The target is a STAS/SEC14 domain-containing protein from Pontibacter.

Target sequence: MMISRNNTSEVRFDPLHDRLQVHCSRSFDSAGFRSSLLEALTFAKAHYVKHWLLDLREIGELSEEDETWVYAQLFPEMMMTLGEENYLAVLIPEPCYQHLLKESGAEGLTSYNSFIIIHNFYEPEKAHAWLNRRSPHAA

Starting minibinder sequence: HDEDEDEDRRNKFLVRFFLKMRKILQAVDRSAKGLTSEEEAFPLRSSSDPSGSSSNQKLLELYREAVEEVMEELR

Here is the predicted structure of the unmutated complex.
């Protein structure tokens, strides 16, 4: 189910797995990027979505303003509106994954607090499996 | 090659982005837990709309201060 689409970002909802799927493309438009993420957040609040798949393998470099917006505006809004234990599986290019692993070990692949749990992957099937294990009905 | 340069910039950006992210989330968690401990009656629970209360505004201020502190340290 398509939630938002523009030149930079596509947001879909997967009702089978109850998760939002975000794809960011190399063609970058700040307004489109911010609009899509805010639409995703609004949907997640309304539908109680706690699982996200973020495909950043083709993302273009964010401006410093957009990067700051993510940290200082988007994430606080997620925490305040969605509450605790939001799981974000993030797909990144393998060279990036290996760099994080080499620099910080396995701990470098995870960023988390009580509200937002992020884990990085380069293989889509592993990202899906990680989210599936976080389901209340997971075996 | 143009594609190789784009890939390199993306990879460097993503590495930097997630290293900062880890520090920010850890710093924010400490601040949010302190606030939650003192103002448990004004929860960050997803089941309630923001009550429009000043506690939500306080959390945003603390969050922004924590983010700015981490960004300053990483510069």
């Amino acid at each position: 189910m398509m939630i938002s689409r523009n030149n930079t970002s596509e947001v879909r909802f997967d009702p089978l797995h109850d998760r939002l799927q975000v794809h960011c493309s190399r063609s970058f438009d700040s307004a489109g990027f911010r609009s899509s993420l805010l639409e995703a957040l609004t949907f997640a609040k309304a539908h109680y979505v706690k699982h996200w798949l973020l495909d950043l393998r083709e993302i273009g470099e964010l401006s410093e303003e957009d990067e700051t917006w993510v940290y200082a505006q988007l994430f606080p809004e997620m925490m305040m509106t969605l509450g605790e234990e939001n799981y974000l599986a993030v797909l990144i290019p393998e060279p990036c994954y290996q760099h994080l692993l080499k620099e910080s070990g396995a701990e470098g692949l995870t960023s988390y607090n009580s509200f937002i749990i992020i884990h990085n992957f380069y293989e889509p099937e592993k990202a899906h499996a990680w989210l599936n294990r976080r389901s209340p009905h997971a075996a | 090659h143009d594609e190789d340069e784009d890939e390199d910039r993306r990879n460097k950006f993503l590495v930097r982005f997630f290293l900062k992210m880890r520090k920010i989330l850890q710093a924010v968690d400490r601040s949010a837990k302190g606030l939650t401990s003192e103002e448990e009656a004004f929860p960050l629970r997803s089941s309630s709309d923001p009550s429009g209360s000043s506690s939500n505004q306080k959390l945003l201020e603390l969050y922004r201060e924590a983010v700015e502190e981490v960004m300053e340290e990483l510069r």

Every structure here is computed, and every verdict on binding is a prediction drawn from a modelled interface rather than a measurement.

The first step puts aspartate in place of Arg22, in the binder's first helix. The arginine hydrogen bonds to the backbone of target Glu107 and rests against target Ser111. Judged against the starting design, the edit is predicted to improve binding, and this becomes the working design. Asp22 only grazes Ser111, but binder Met21 now reaches that serine, and binder Arg10 gains a hydrogen bond to the backbone of target Arg57. The aspartate's own contacts don't explain the gain; perhaps a shorter side chain lets the helix settle better.

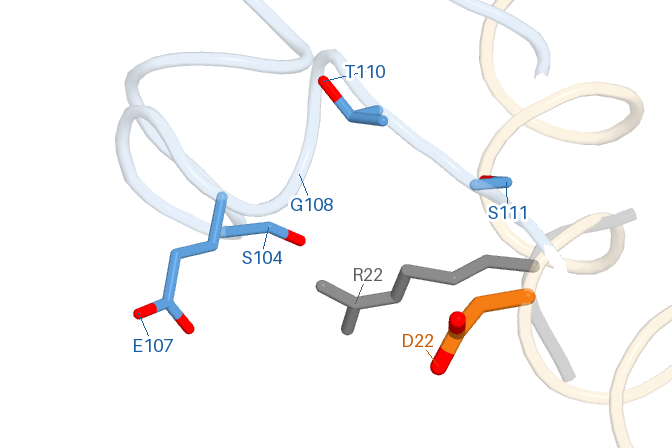
Aspartate in place of Arg22, with the old side chain gray, the new one orange, and target residues including Glu107 and Ser111 blue. Each close-up shows one of several predicted models, with close polar atoms joined by dashes; the description keeps to bonds found in a majority of the models.

Next comes aspartate in place of Phe13, whose ring extends from the first helix onto target Glu61 and Leu62. Owing to this edit, the modelled complex weakens, so Phe13 stays. The aspartate makes only glancing contact with target Glu61 and Glu67, and binder Arg10 loses its hold on target residues 57 to 59. Exchanging a broad ring for a negative charge near glutamates probably both costs packing and adds repulsion.

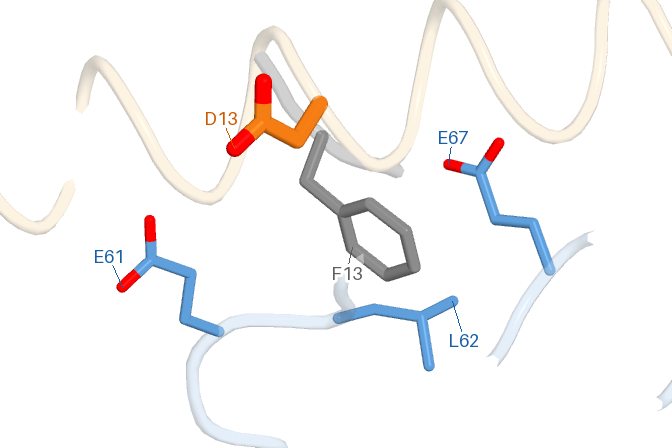
Aspartate in place of Phe13, beside target Glu61, Leu62 and Glu67.

Further along that helix, phenylalanine goes in place of Leu25. The leucine nestles among target Phe75, Ser111, Tyr112, Asn113, Ile116 and Ile118, and its backbone hydrogen bonds to Asn113. Bearing this substitution, the binder is predicted to bind less strongly, and the edit is dropped. The ring keeps some of those neighbours but loses Phe75 and Asn113, while the binder shifts and its Met21 leaves target Tyr71. The pocket seems unable to take a ring without displacing the helix.

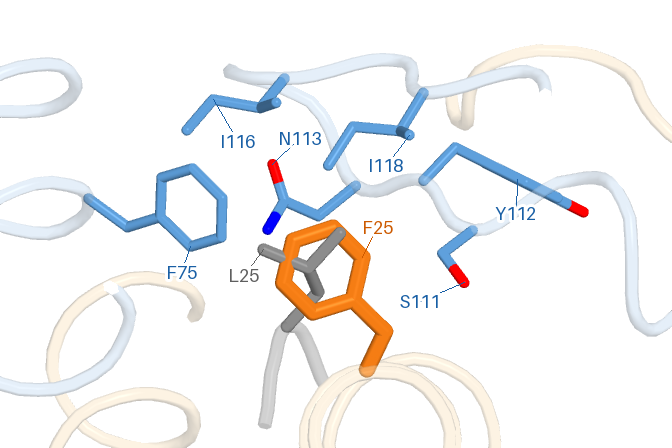
Phenylalanine in place of Leu25, among target Phe75, Tyr112, Asn113, Ile116 and Ile118.

The following step tries tyrosine in place of Phe18, a first-helix residue touching target Leu56, Val90, Ile92, Leu100 and Asn120. Compared with the working design, it gives diminished predicted binding, and Phe18 is retained. The tyrosine hydrogen bonds to Asn120 and to the target backbone at Gly108, Thr110 and Ser111, but abandons Leu56, Val90 and Ile92. The hydroxyl likely draws the ring out of its hydrophobic seat to find polar partners, and the new bonds don't repay the lost burial.

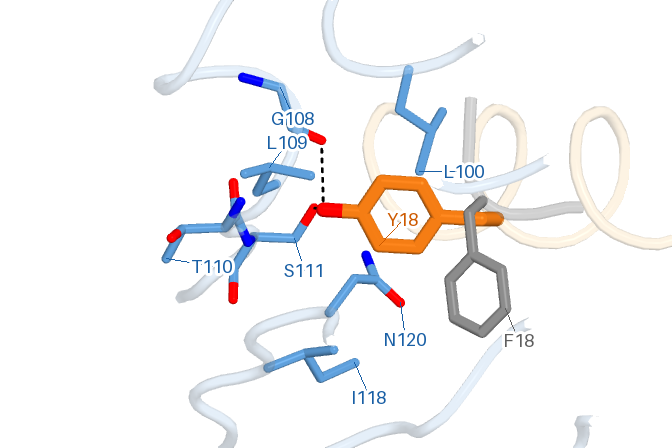
Tyrosine in place of Phe18, with target Leu100, Gly108, Thr110, Ser111 and Asn120.

Then lysine goes in place of Ala32, which sits late in the first helix and just brushes target Met79 and Phe115. With this edit the complex is predicted to weaken, so the alanine remains. The lysine forms a salt bridge with target Glu84 and lies along target Ser114 and Phe115. These contacts don't account for the loss, though an exposed salt bridge often returns little for the cost of desolvating and ordering a lysine.

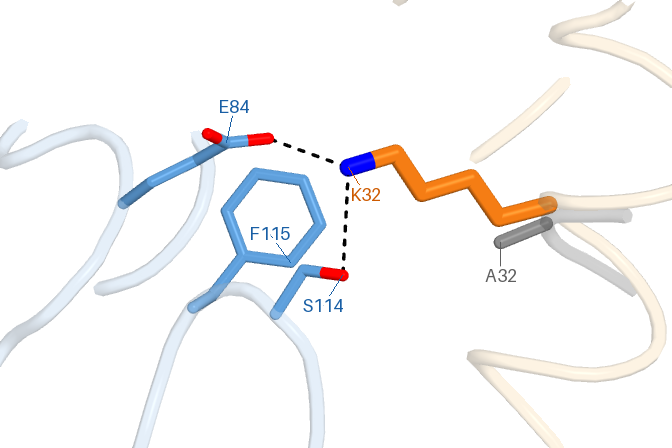
Lysine in place of Ala32, with the old binder laid onto the new pose, near target Glu84, Ser114 and Phe115.

Mid-helix, the next edit is glycine in place of Lys20, which pairs with target Glu67 and leans on target Tyr71. Carrying the glycine, the binder is expected to hold the target less tightly, and Lys20 stays. Position 20 now makes no lasting contact, and binder Arg16 switches its salt bridge from target Glu61 to Glu67. The missing side chain is a plausible cause, as is glycine's tendency to loosen a helix.

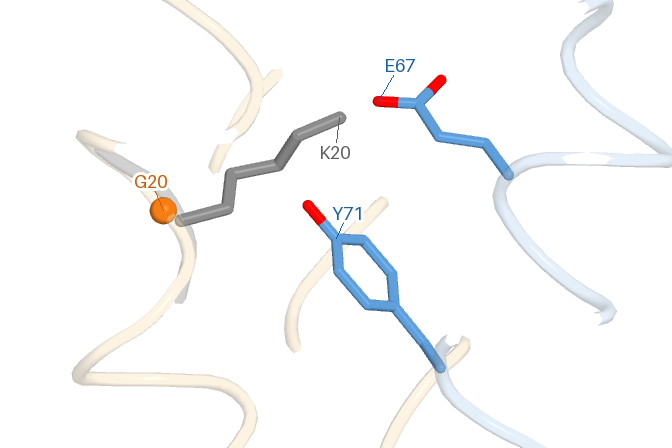
Glycine in place of Lys20, opposite target Glu67 and Tyr71.

Asparagine in place of Asp29 alters a first-helix residue that touches target Asn113 and hydrogen bonds to target Ser114. Set against the working design, the edit lowers predicted binding and is not kept. The amide still meets Asn113, but the bond to Ser114 goes, and binder Leu25 loses target Phe75. Asparagine appears to give up a polar interaction while finding no new partner of its own.

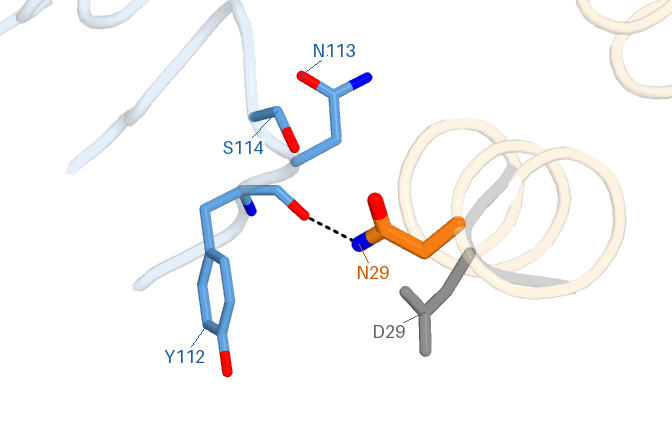
Asparagine in place of Asp29, with the old binder laid onto the new pose, by target Tyr112, Asn113 and Ser114.

Early in the first helix, tyrosine goes in place of Arg10. The arginine hydrogen bonds to the backbone of target Arg57 and lies over target Glu58 and Ile59, close to the like charge of target Arg26. As a result of the edit, the computed complex weakens, and the working design is unchanged. The tyrosine bonds to the Ile59 backbone and touches target Pro93, but lets go of Arg57. Binder Arg9 also takes over from binder Arg16 in pairing with target Glu61. A rigid ring may follow this target loop less well than a flexible chain.

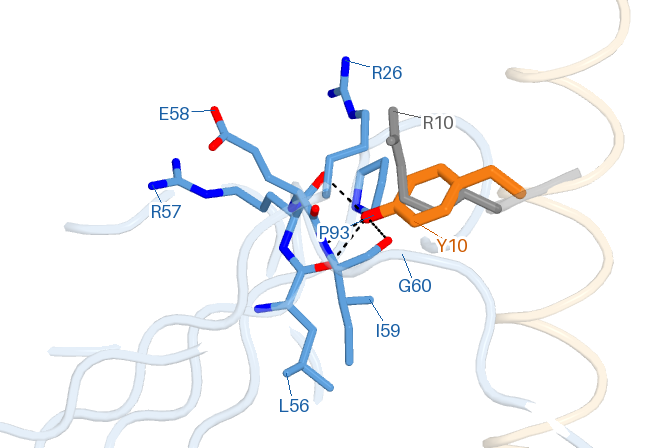
Tyrosine in place of Arg10, with target Arg26, Arg57, Ile59 and Pro93.

At the same position, glutamine is tried in place of Arg10, again replacing the side chain that runs along target residues 57 to 59. With glutamine there, the binder is predicted to bind about as strongly as before, and the working design keeps its arginine. Gln10 hydrogen bonds to the backbone of target Arg57, Ile59 and Gly60. The same handover from binder Arg16 to Arg9 occurs, so that alone is unlikely to explain the tyrosine result. A flexible hydrogen-bond donor seems to matter more here than charge.

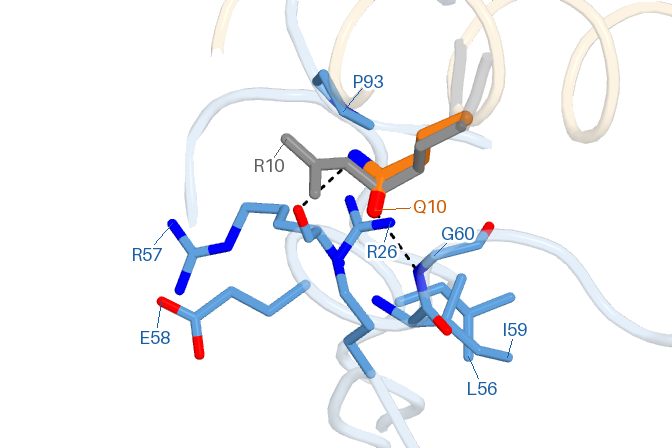
Glutamine in place of Arg10, with target Arg26, Arg57, Ile59 and Gly60.

Over in the second helix, proline goes in place of Val67, which sits against target Tyr71 and Ala72. Relative to the working design, predicted binding falls sharply, and the edit is discarded. The binder can no longer be placed reliably, so there are no new contacts to read. Proline lacks the backbone NH that a helix needs, and it probably distorts this one where it meets the target.

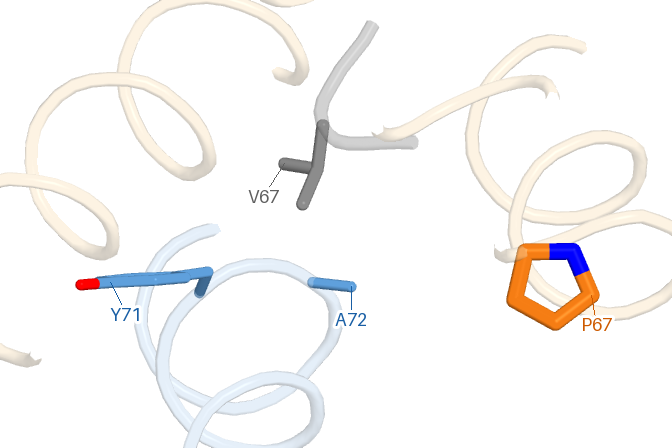
Proline in place of Val67, with the variant laid onto the earlier design's pose, beside target Tyr71 and Ala72.

At the binder's C-terminus, tyrosine in place of Arg75 replaces a residue that forms a salt bridge with target Glu64. Owing to the edit, the complex is expected to weaken, and Arg75 stays. The tyrosine merely skims target Glu67. This acidic edge of the target likely favors a positive partner, and the ring finds little to lie on.

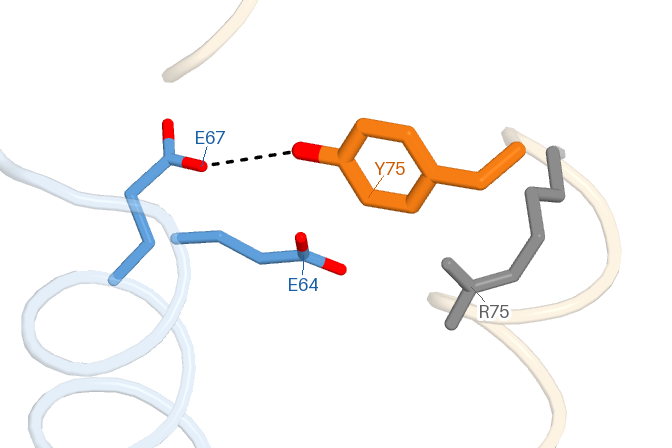
Tyrosine in place of Arg75, near target Glu64 and Glu67.

Back in the first helix, arginine goes in place of Ile24, another residue resting on target Tyr71. Bearing this substitution, the binder is predicted to bind far less strongly, so the isoleucine is retained. No trustworthy arrangement of the complex emerges, which leaves the cause uncertain. A long, charged side chain may be hard to accommodate in the largely hydrophobic cluster around that tyrosine.

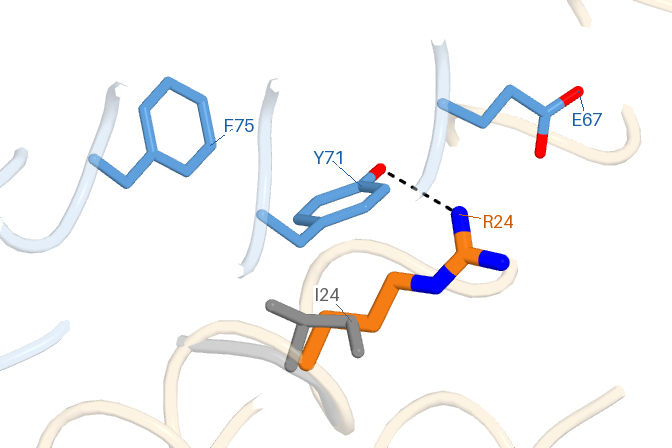
Arginine in place of Ile24, with target Glu67, Tyr71 and Phe75.

Valine in place of Leu25 returns to the pocket where the leucine touches target Phe75, residues 111 to 113, Ile116 and Ile118. Judged against the working design, the edit confers diminished binding in the model, and Leu25 stays. The valine keeps Phe75, Tyr112 and the backbone bond to Asn113, but falls short of Ser111 and the isoleucines. Taken with the phenylalanine result, this suggests a pocket matched to leucine, where hydrophobicity alone is not enough.

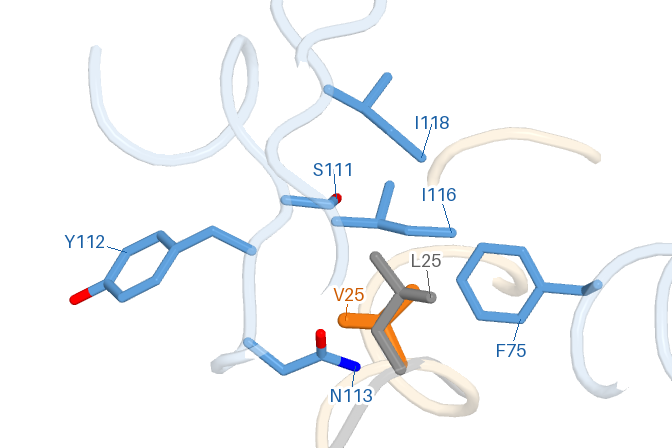
Valine in place of Leu25, among target Phe75, Tyr112, Asn113, Ile116 and Ile118.

The next step puts phenylalanine in place of Tyr63, which reaches from the second helix to target Pro76, Met79 and Met80. With the hydroxyl removed, the modelled complex strengthens, and the edit joins Asp22 in the working design. Phe63 rests on Pro76, binder Met71 picks up target Glu67 and Thr68, and binder Asp29 loses its hydrogen bond to target Ser114. The ring gains no contacts, so the reason is not obvious. This nonpolar patch may simply be easier to cover without a hydroxyl, which had no target hydrogen bond in the previous working design.

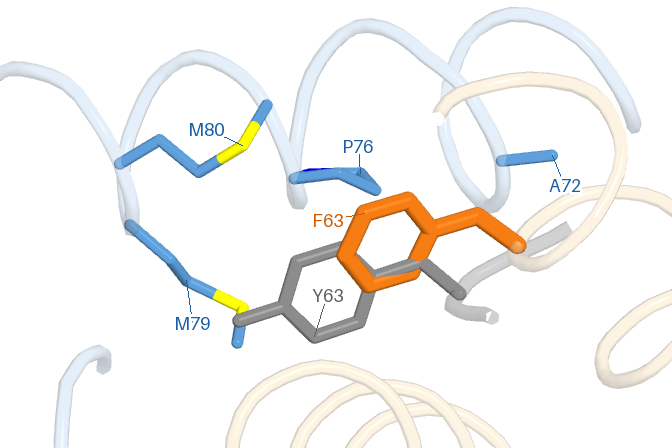
Phenylalanine in place of Tyr63, with target Ala72, Pro76, Met79 and Met80.

Now leucine goes in place of Asp29, which at this point touches only target Asn113. Carrying the leucine, the binder is predicted to bind more strongly, and this becomes the working design. Leu29 keeps Asn113 and adds target Phe115, while binder Asn11 and Leu14 both gain contact with target Cys96. Leucine probably extends the hydrophobic face onto Phe115, which asparagine did not reach. That would make nonpolar contact more important than removing the charge, although the asparagine was tried while the Ser114 bond was still there to lose.

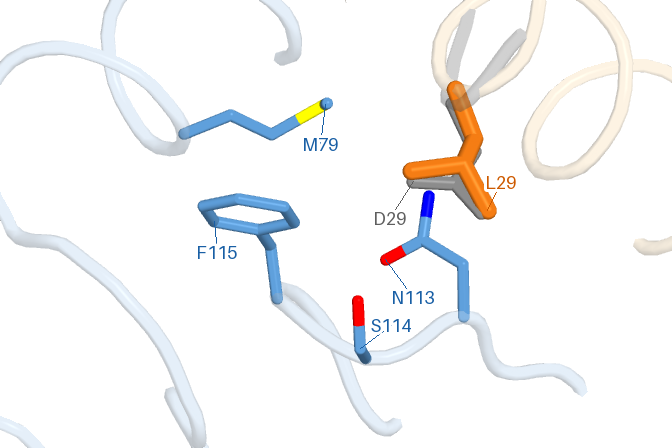
Leucine in place of Asp29, with target Met79, Asn113, Ser114 and Phe115.

In the second helix, leucine is tried in place of Arg64, which only brushes target Thr68 and Ala72. Compared with the working design, the edit makes essentially no difference to predicted binding, and Arg64 is kept. The leucine settles against Ala72, but that small contact presumably buries too little to matter.

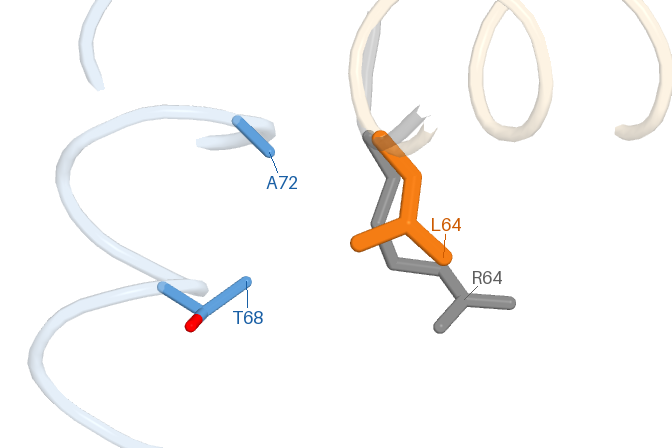
Leucine in place of Arg64, beside target Thr68 and Ala72.

The best design overall carries aspartate in place of Arg22, leucine in place of Asp29 and phenylalanine in place of Tyr63. It is predicted to bind far better than the starting design, and its interface is modelled with confidence.

Final sequence: HDEDEDEDRRNKFLVRFFLKMDKILQAVLRSAKGLTSEEEAFPLRSSSDPSGSSSNQKLLELFREAVEEVMEELR

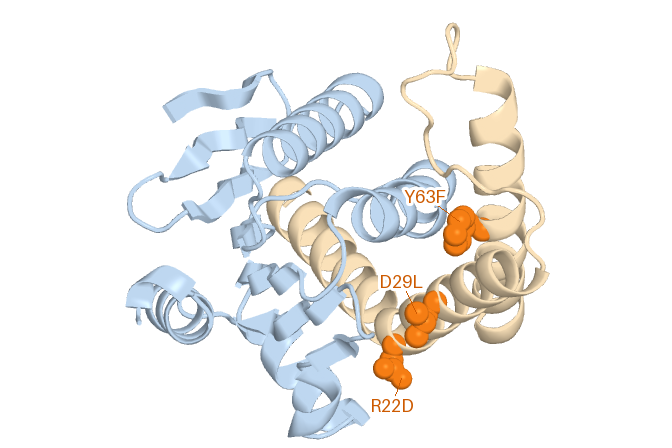
The whole final complex, with the target pale blue, the binder pale orange, and binder Asp22, Leu29 and Phe63 as orange spheres.

What the predictions favor against this target is a closely fitted hydrophobic face on the binder's first helix. They prefer phenylalanine at 13 over target Glu61 and Leu62, phenylalanine at 18 against target Leu56, Val90 and Ile92, leucine at 25 between target Phe75 and Ile116, and leucine at 29 reaching target Phe115. Binder Ile24 and Val67 bring both helices against target Tyr71, and phenylalanine at 63 suits the surface at target Pro76.

Around that core, the models favor positive side chains at binder positions 20 and 75, facing target Glu67 and Glu64, a flexible donor such as arginine or glutamine at 10, and aspartate over arginine at 22. Position 64 accepts either arginine or leucine. They disfavor proline at 67 and arginine at 24 most of all, and also an acid at 13, ring hydroxyls at 18 and 63, a larger or smaller residue at 25, and lysine at 32. In these predictions, an added hydrogen bond or salt bridge is no assurance of tighter binding, especially when it costs hydrophobic fit.